Minibinder design against a rubrerythrin domain

The site on this target, a rubrerythrin diiron-binding domain-containing protein from a Thermoprotei archaeon, poses a problem of mixed chemistry. Leucine, methionine and tyrosine lie on a helical surface among acidic and basic side chains, so a binder has to cover nonpolar groups while accommodating the charges beside them. All structures here are models, and all binding effects are predicted from them rather than measured.

Target sequence: MPHTIADILKAAIGLEKKMSEFYRKFAEVVPAHRVLLLRFSSDEIRHAEILTQLIEEAGSAILNQPAPRAVEEALSRAREDGHRLVRVVDSLRRGGRVEREVLYQVMIANEECSMEFYRALHGSLSPEGKRALLKILEEEYEHLEAARRLRTRIQGL

Starting binder: VSYEDLSDKEKRKARFLVRFLARGDSDGGGASDDEVVDIAFTVLEYFNPDGEVTADDVAALLAAL

A model of the two together, with the target as the first chain:
Amino acid sequence: MPHTIADILKAAIGLEKKMSEFYRKFAEVVPAHRVLLLRFSSDEIRHAEILTQLIEEAGSAILNQPAPRAVEEALSRAREDGHRLVRVVDSLRRGGRVEREVLYQVMIANEECSMEFYRALHGSLSPEGKRALLKILEEEYEHLEAARRLRTRIQGL
Amino acid sequence: VSYEDLSDKEKRKARFLVRFLARGDSDGGGASDDEVVDIAFTVLEYFNPDGEVTADDVAALLAAL
Repeated sequence: MPHTIADILKAAIGLEKKMSEFYRKFAEVVPAHRVLLLRFSSDEIRHAEILTQLIEEAGSAILNQPAPRAVEEALSRAREDGHRLVRVVDSLRRGGRVEREVLYQVMIANEECSMEFYRALHGSLSPEGKRALLKILEEEYEHLEAARRLRTRIQGL
Repeated sequence: VSYEDLSDKEKRKARFLVRFLARGDSDGGGASDDEVVDIAFTVLEYFNPDGEVTADDVAALLAAL
């Protein structure tokens, strides 16, 4: 069975929660950026809450629609990128060492992939859902800009 | 509130969001001209929730792309 829009939104919630955990662990190992990274962690939880509200408030007609091919393909890419995210979080949970460059690579890759996923999904949602996704996209763009800037400082120093 | 009344940061984000949402998939073309206009209305409404977005507001944003 192909994914419905409801299935896609539930998967997005899971990805947002994993990103939140990633930012919390990242903040523990890079104290210089702790405040920023904890704010990003909080942002990802708020995104999960927004998506939960979309599921609760959307009509069954929208939720039961089969996901467009572009959305299915974007989800598949997000899940593949998510494997590395999960492995990095698991390593950090166990007290493993993860190079800072890897942390920034994972951050950038998952923020980029998340944005592409929401771009693909945007057209399938109600006007209210579209506005909710703009909020998420705006904040993920801020995360991505910050990650690129921080990574560039490490490389340029 | 028009596009020109947005802060510099908001203008940058508005332009980004329109360009990003209008972009096509790797194999396909982007949004049609009508779809780009609709995206721009949605983005300006997002930044101006208390006001009405006019066609002139949209034209200002599109001219800045």

The binder has 65 residues, so every residue numbered above 100 belongs to the target. It initially meets the site through K13, F16, L17, F20, L21 and R23 on helix 1, and V43 and Y46 on helix 2. Each mutant is made from and compared with the baseline, the best design so far.

Mutant 1. G24K puts a lysine on helix 1, where glycine only grazes R119. Here the mutation is predicted to keep binding about steady. K24 finds no lasting partner, probably leaving its charge in solvent, and the baseline stays.

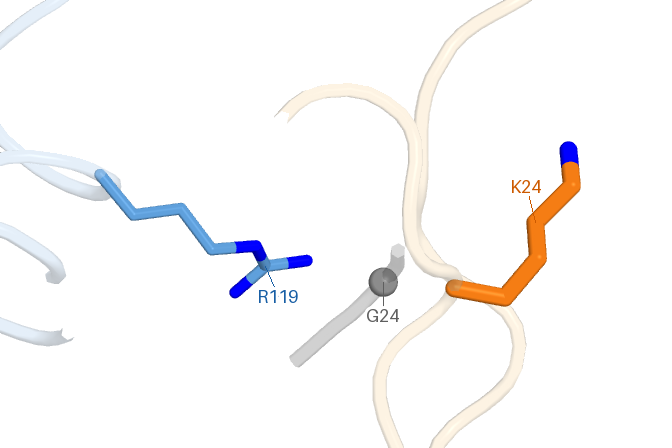
G24K near target R119, with the close-up colours of gray for the old residue, orange for the new and blue for the target. The close-ups each come from a single predicted structure, whose polar contacts are dashed; the text counts only contacts that most of the models share.

Mutant 2. K13R alters a lysine that forms salt bridges with E138 and E142, while Y46Q replaces a ring that lies against L134 and K135 and hydrogen-bonds to E138. When both are applied, modelled binding weakens greatly. R13 bridges to E145 instead, and Q46 keeps L134 and K135 but loses E138. Leaving E138 is a plausible cost of either mutation.

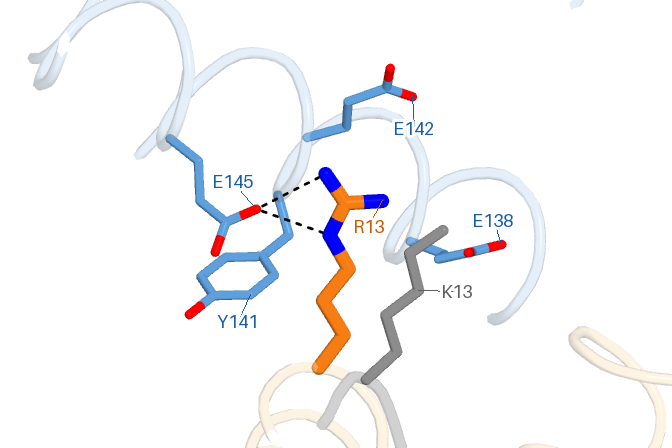
K13R with target E138, Y141, E142 and E145.

Mutant 3. K13Y removes the charge facing E138 and E142, and F47W enlarges a helix 2 ring that just brushes E138. In our computational screen, the pair is predicted to weaken binding sharply. Y13 rests against E138, Y141 and E142 and hydrogen-bonds to E145, while W47 remains marginal. These neutral contacts apparently cannot replace the salt bridges, though W47 may share the blame.

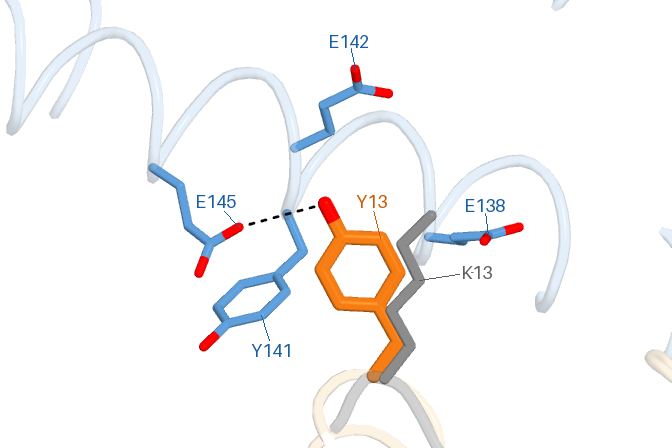
K13Y with target E138, Y141, E142 and E145.

Mutant 4. F16V shrinks the ring spanning M115 and Y141, and V43L lengthens a side chain resting on L134. Here the mutations lower predicted binding. V16 reaches only Y141, and although L43 keeps L134, both L17 and Y46 lose it. Uncovering M115 and rearranging the packing around L134 could each contribute.

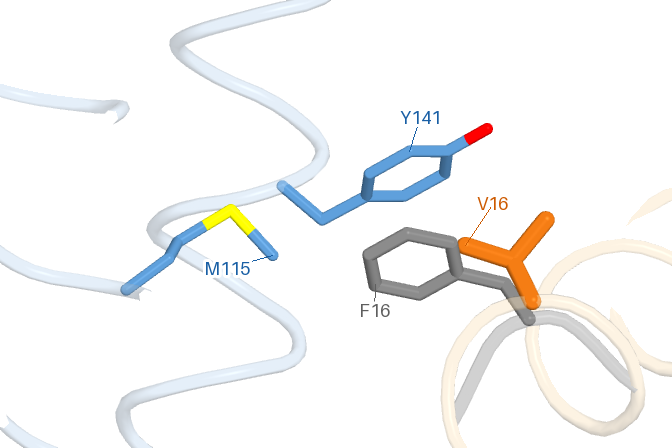
F16V with target M115 and Y141.

Mutant 5. L17V and V43I reshape side chains that meet L134 from helix 1 and helix 2. When they are applied, predicted binding falls steeply. The model gives no reliable placement for the binder, so contacts cannot explain the loss.

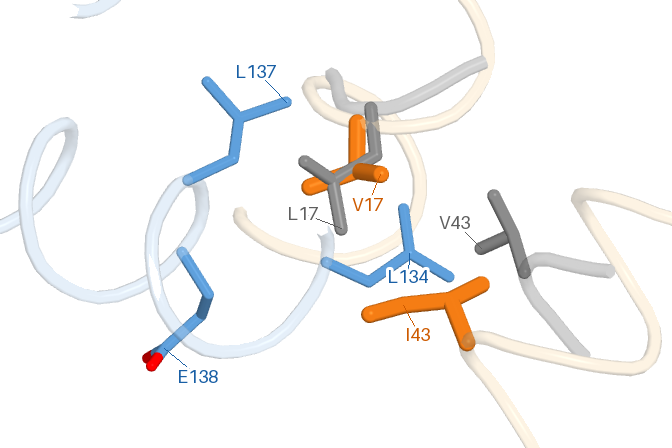
L17V and V43I with target L134, L137 and E138.

Mutant 6. K9L replaces a helix 1 lysine at the fringe of E142, and F20W enlarges the ring sitting among M115, E116, R119 and L137. The pair is predicted to leave binding essentially unchanged and is not kept. L9 has no steady partner. W20 gives up L137 but hydrogen-bonds to the M115 backbone, and binder R12 gains a hydrogen bond to Y141, so gains and losses may cancel.

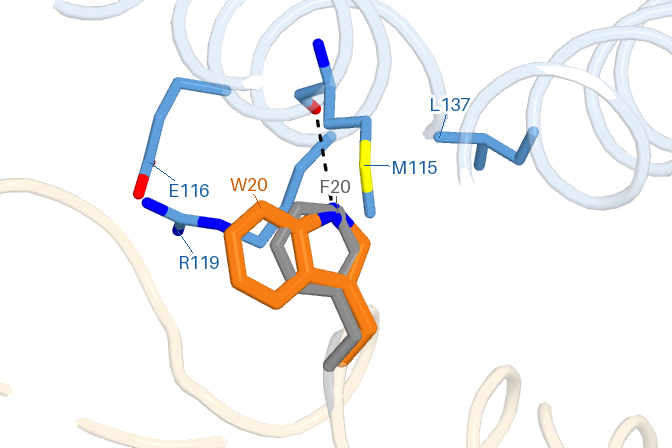
F20W with target M115, E116, R119 and L137.

Mutant 7. R23E reverses a charge that pairs with E116 but also lies close to the positive R119. It comes with I39L, at a helix 2 position lacking steady target contact. Here the mutations raise predicted binding, and both enter the baseline. E23 forms a salt bridge with R119, F20 gains a backbone hydrogen bond to R119 while leaving E116, and L39 skims H122. Turning repulsion into attraction is the likeliest explanation, although R23E is not tested alone.

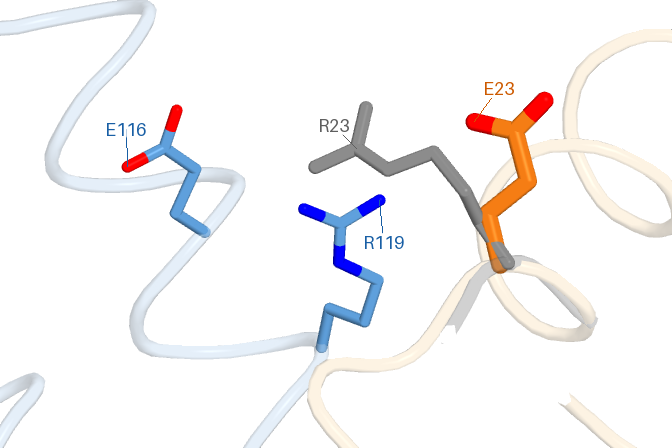
R23E with target E116 and R119.

Mutant 8. L17R introduces a charge where leucine now lies against L134 and L137. When it is applied, binding is expected to weaken greatly. No dependable bound arrangement emerges. The probable reason is that arginine must shed water to sit between leucines, which offer no polar partner in return.

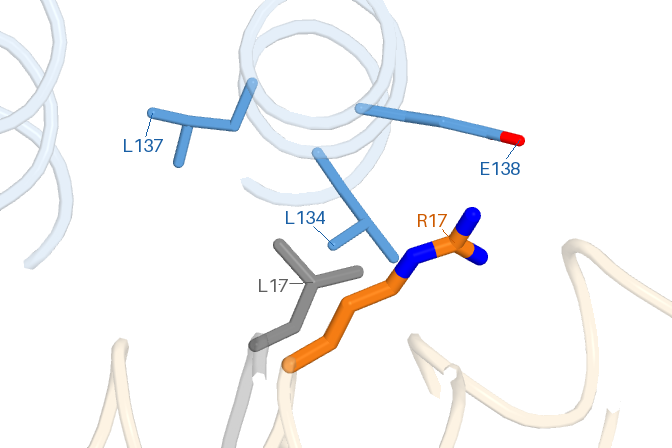
L17R with target L134, L137 and E138.

Mutant 9. F20V trims the ring covering M115, R119 and L137, and F47Y adds a hydroxyl to a ring now resting on E138. In the screen, this mutant is predicted to bind far more weakly. Y47 gains a hydrogen bond to E138, but V20 retains only R119. The lost nonpolar cover seems to outweigh the new bond.

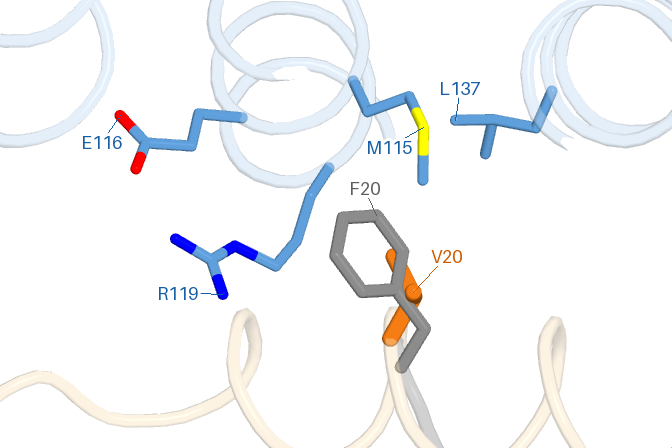
F20V with target M115, E116, R119 and L137.

Mutant 10. F20Q, on its own, swaps that same ring over M115, R119 and L137 for a flexible amide. Here the mutation lowers computed binding by a wide margin. Q20 touches R119 and hydrogen-bonds to the M115 backbone, but no longer packs against M115 or L137. The tolerated W20 makes a similar bond, which suggests that aromatic bulk is what matters at this position.

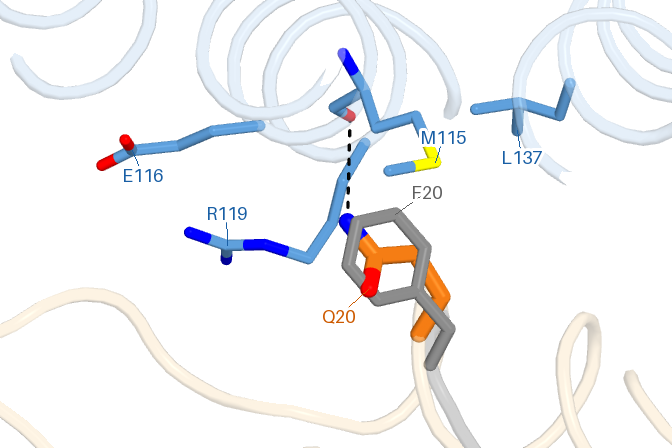
F20Q with target M115, E116, R119 and L137.

Mutant 11. L21W enlarges a leucine touching R119, H122 and L137, while E23W replaces the acid paired with R119. With both applied, modelled binding weakens severely. W21 leaves R119 and spreads over H122, K130, L134 and L137, and W23 makes no lasting contact. F20 loses its backbone hydrogen bond to R119, and binder D25 ends up near the like-charged E116. Disruption around R119 probably accounts for much of the loss.

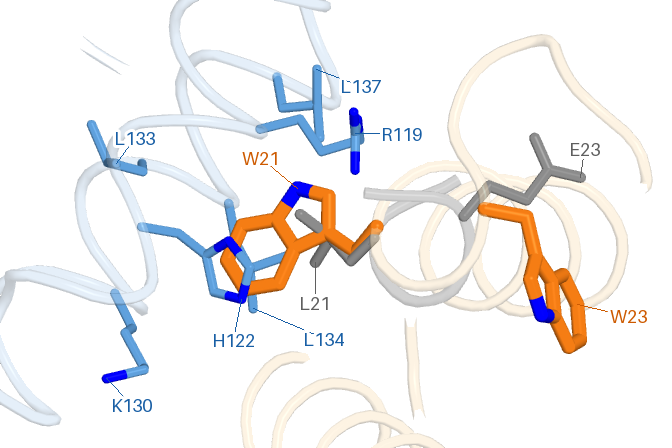
L21W and E23W with target R119, H122, K130, L133, L134 and L137.

Mutant 12. K9T replaces the lysine that grazes E142, and L17F puts a ring where leucine meets L134 and L137. The screen predicts about the same binding, so the baseline stands. T9 has no steady contact, while F17 extends its reach to E138 and Y141, and binder E45 pairs with R131. However, K13 loses packing against E142, and F20 loses L137 and its backbone bond to R119. Position 17 appears to accept a larger nonpolar group, perhaps at its neighbours' expense.

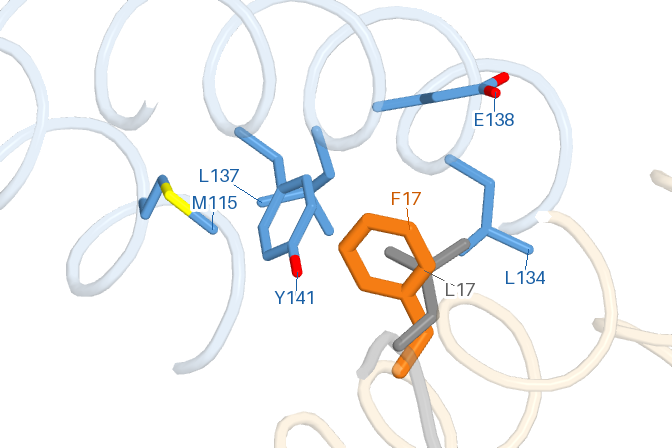
L17F with target M115, L134, L137, E138 and Y141.

Mutant 13. K13R changes the lysine bridging E138 and E142, and V43I adds a carbon to the valine against L134. Here the pair lowers predicted binding. R13 holds only E138, and I43 keeps L134 while L17 loses L137. As in mutant 2, arginine preserves the charge without reproducing lysine's salt bridges, which may explain the decline, though crowding by I43 is also possible.

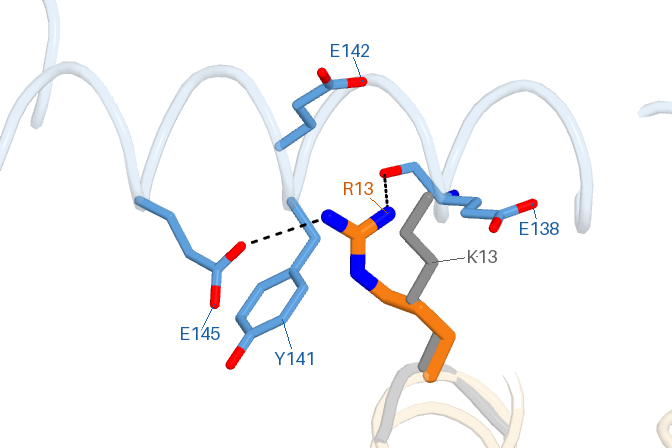
K13R with target E138, Y141, E142 and E145.

Mutant 14. T42E places a longer, acidic side chain on helix 2, where threonine scarcely reaches L134. When it is applied, binding is expected to strengthen, and E42 joins the baseline. It hydrogen-bonds to H122 and lies along H122, K130 and L134. Glutamate likely succeeds because its carbon stem supplies packing while its tip reaches the histidine. The nearby positive K130 may help, although no salt bridge appears.

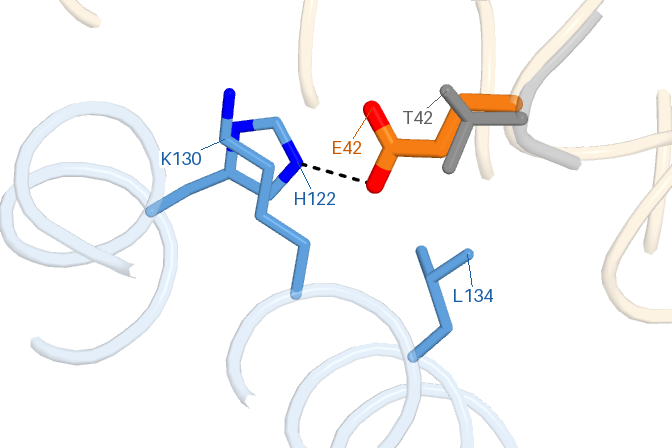
T42E with target H122, K130 and L134.

Mutant 15. F20W enlarges the ring over M115, R119 and L137, and L21Y enlarges its neighbour against R119 and H122. In our screen, the combination is predicted to weaken binding drastically. The binder's position becomes too uncertain to read contacts. Since W20 is tolerated in mutant 6, suspicion falls on Y21 or on crowding between the rings.

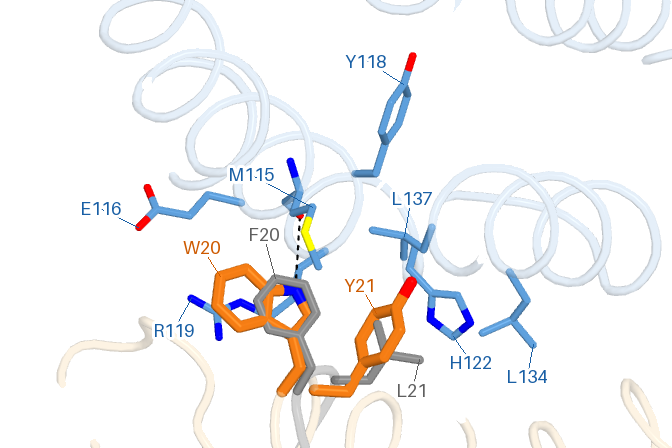
F20W and L21Y with target M115, E116, Y118, R119, H122, L134 and L137.

Mutant 16. V1G and D25S alter loop residues that have no steady contact with the target. Here they raise predicted binding, and both are carried forward. Neither new residue engages the target, though K13 gains packing against Y141. The contacts do not clearly explain the gain or show which mutation matters.

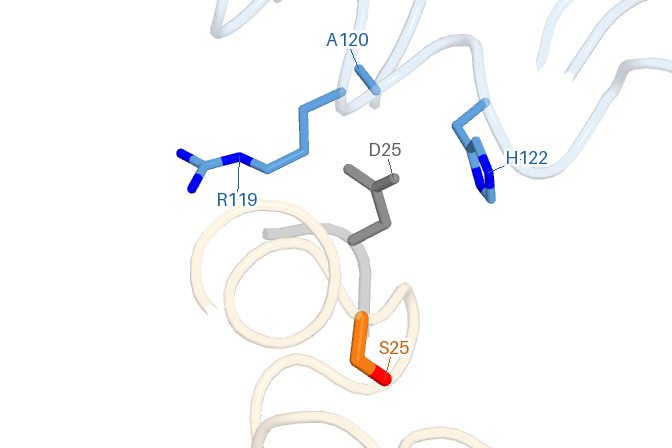
D25S with target R119, A120 and H122.

Mutant 17. L39F enlarges the leucine skimming H122, and E42I replaces the glutamate that bonds to H122 and rests on K130 and L134. When both are applied, modelled binding weakens, so neither is kept. F39 has no lasting contact, I42 only brushes H122 and L134, and L21 loses R119. The result fits the idea that position 42 benefits from length and a polar tip, though F39 may also contribute.

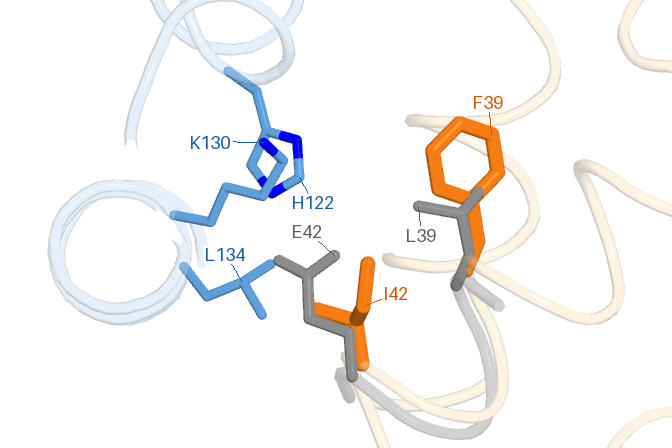
E42I and L39F with target H122, K130 and L134.

The best design overall is mutant 16, which carries V1G, R23E, D25S, I39L and T42E. It is predicted to bind far better than the start, with a confidently modelled interface that also includes a salt bridge from binder R12 to E145.

Final binder: GSYEDLSDKEKRKARFLVRFLAEGSSDGGGASDDEVVDLAFEVLEYFNPDGEVTADDVAALLAAL

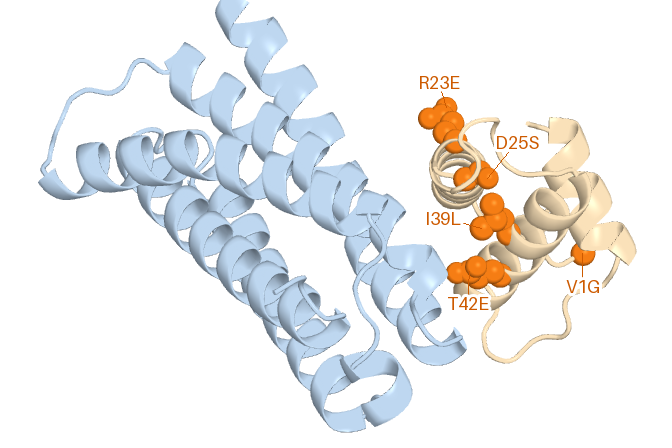
The final complex, with the target pale blue, the binder pale orange and side chains that differ from the start as orange spheres.

For this target, the predictions favor a nonpolar centre over M115, L134, L137 and Y141. The clearest preferences are an aromatic ring at binder position 20 and leucine or phenylalanine at 17. F16, L21, V43 and Y46 complete the packing, although the evidence for them comes from paired mutations.

Around that centre, they favor matched polar partners: lysine at 13 for E138 and E142, glutamate at 23 for R119, and glutamate at 42 for H122. They argue against a charge at 17 and a small or polar residue at 20, and, less certainly, against replacing K13, shrinking F16, placing rings at 21 or enlarging V43. In these models, an added hydrogen bond does not rescue a design that gives up the ring at 20 or the salt bridges at 13.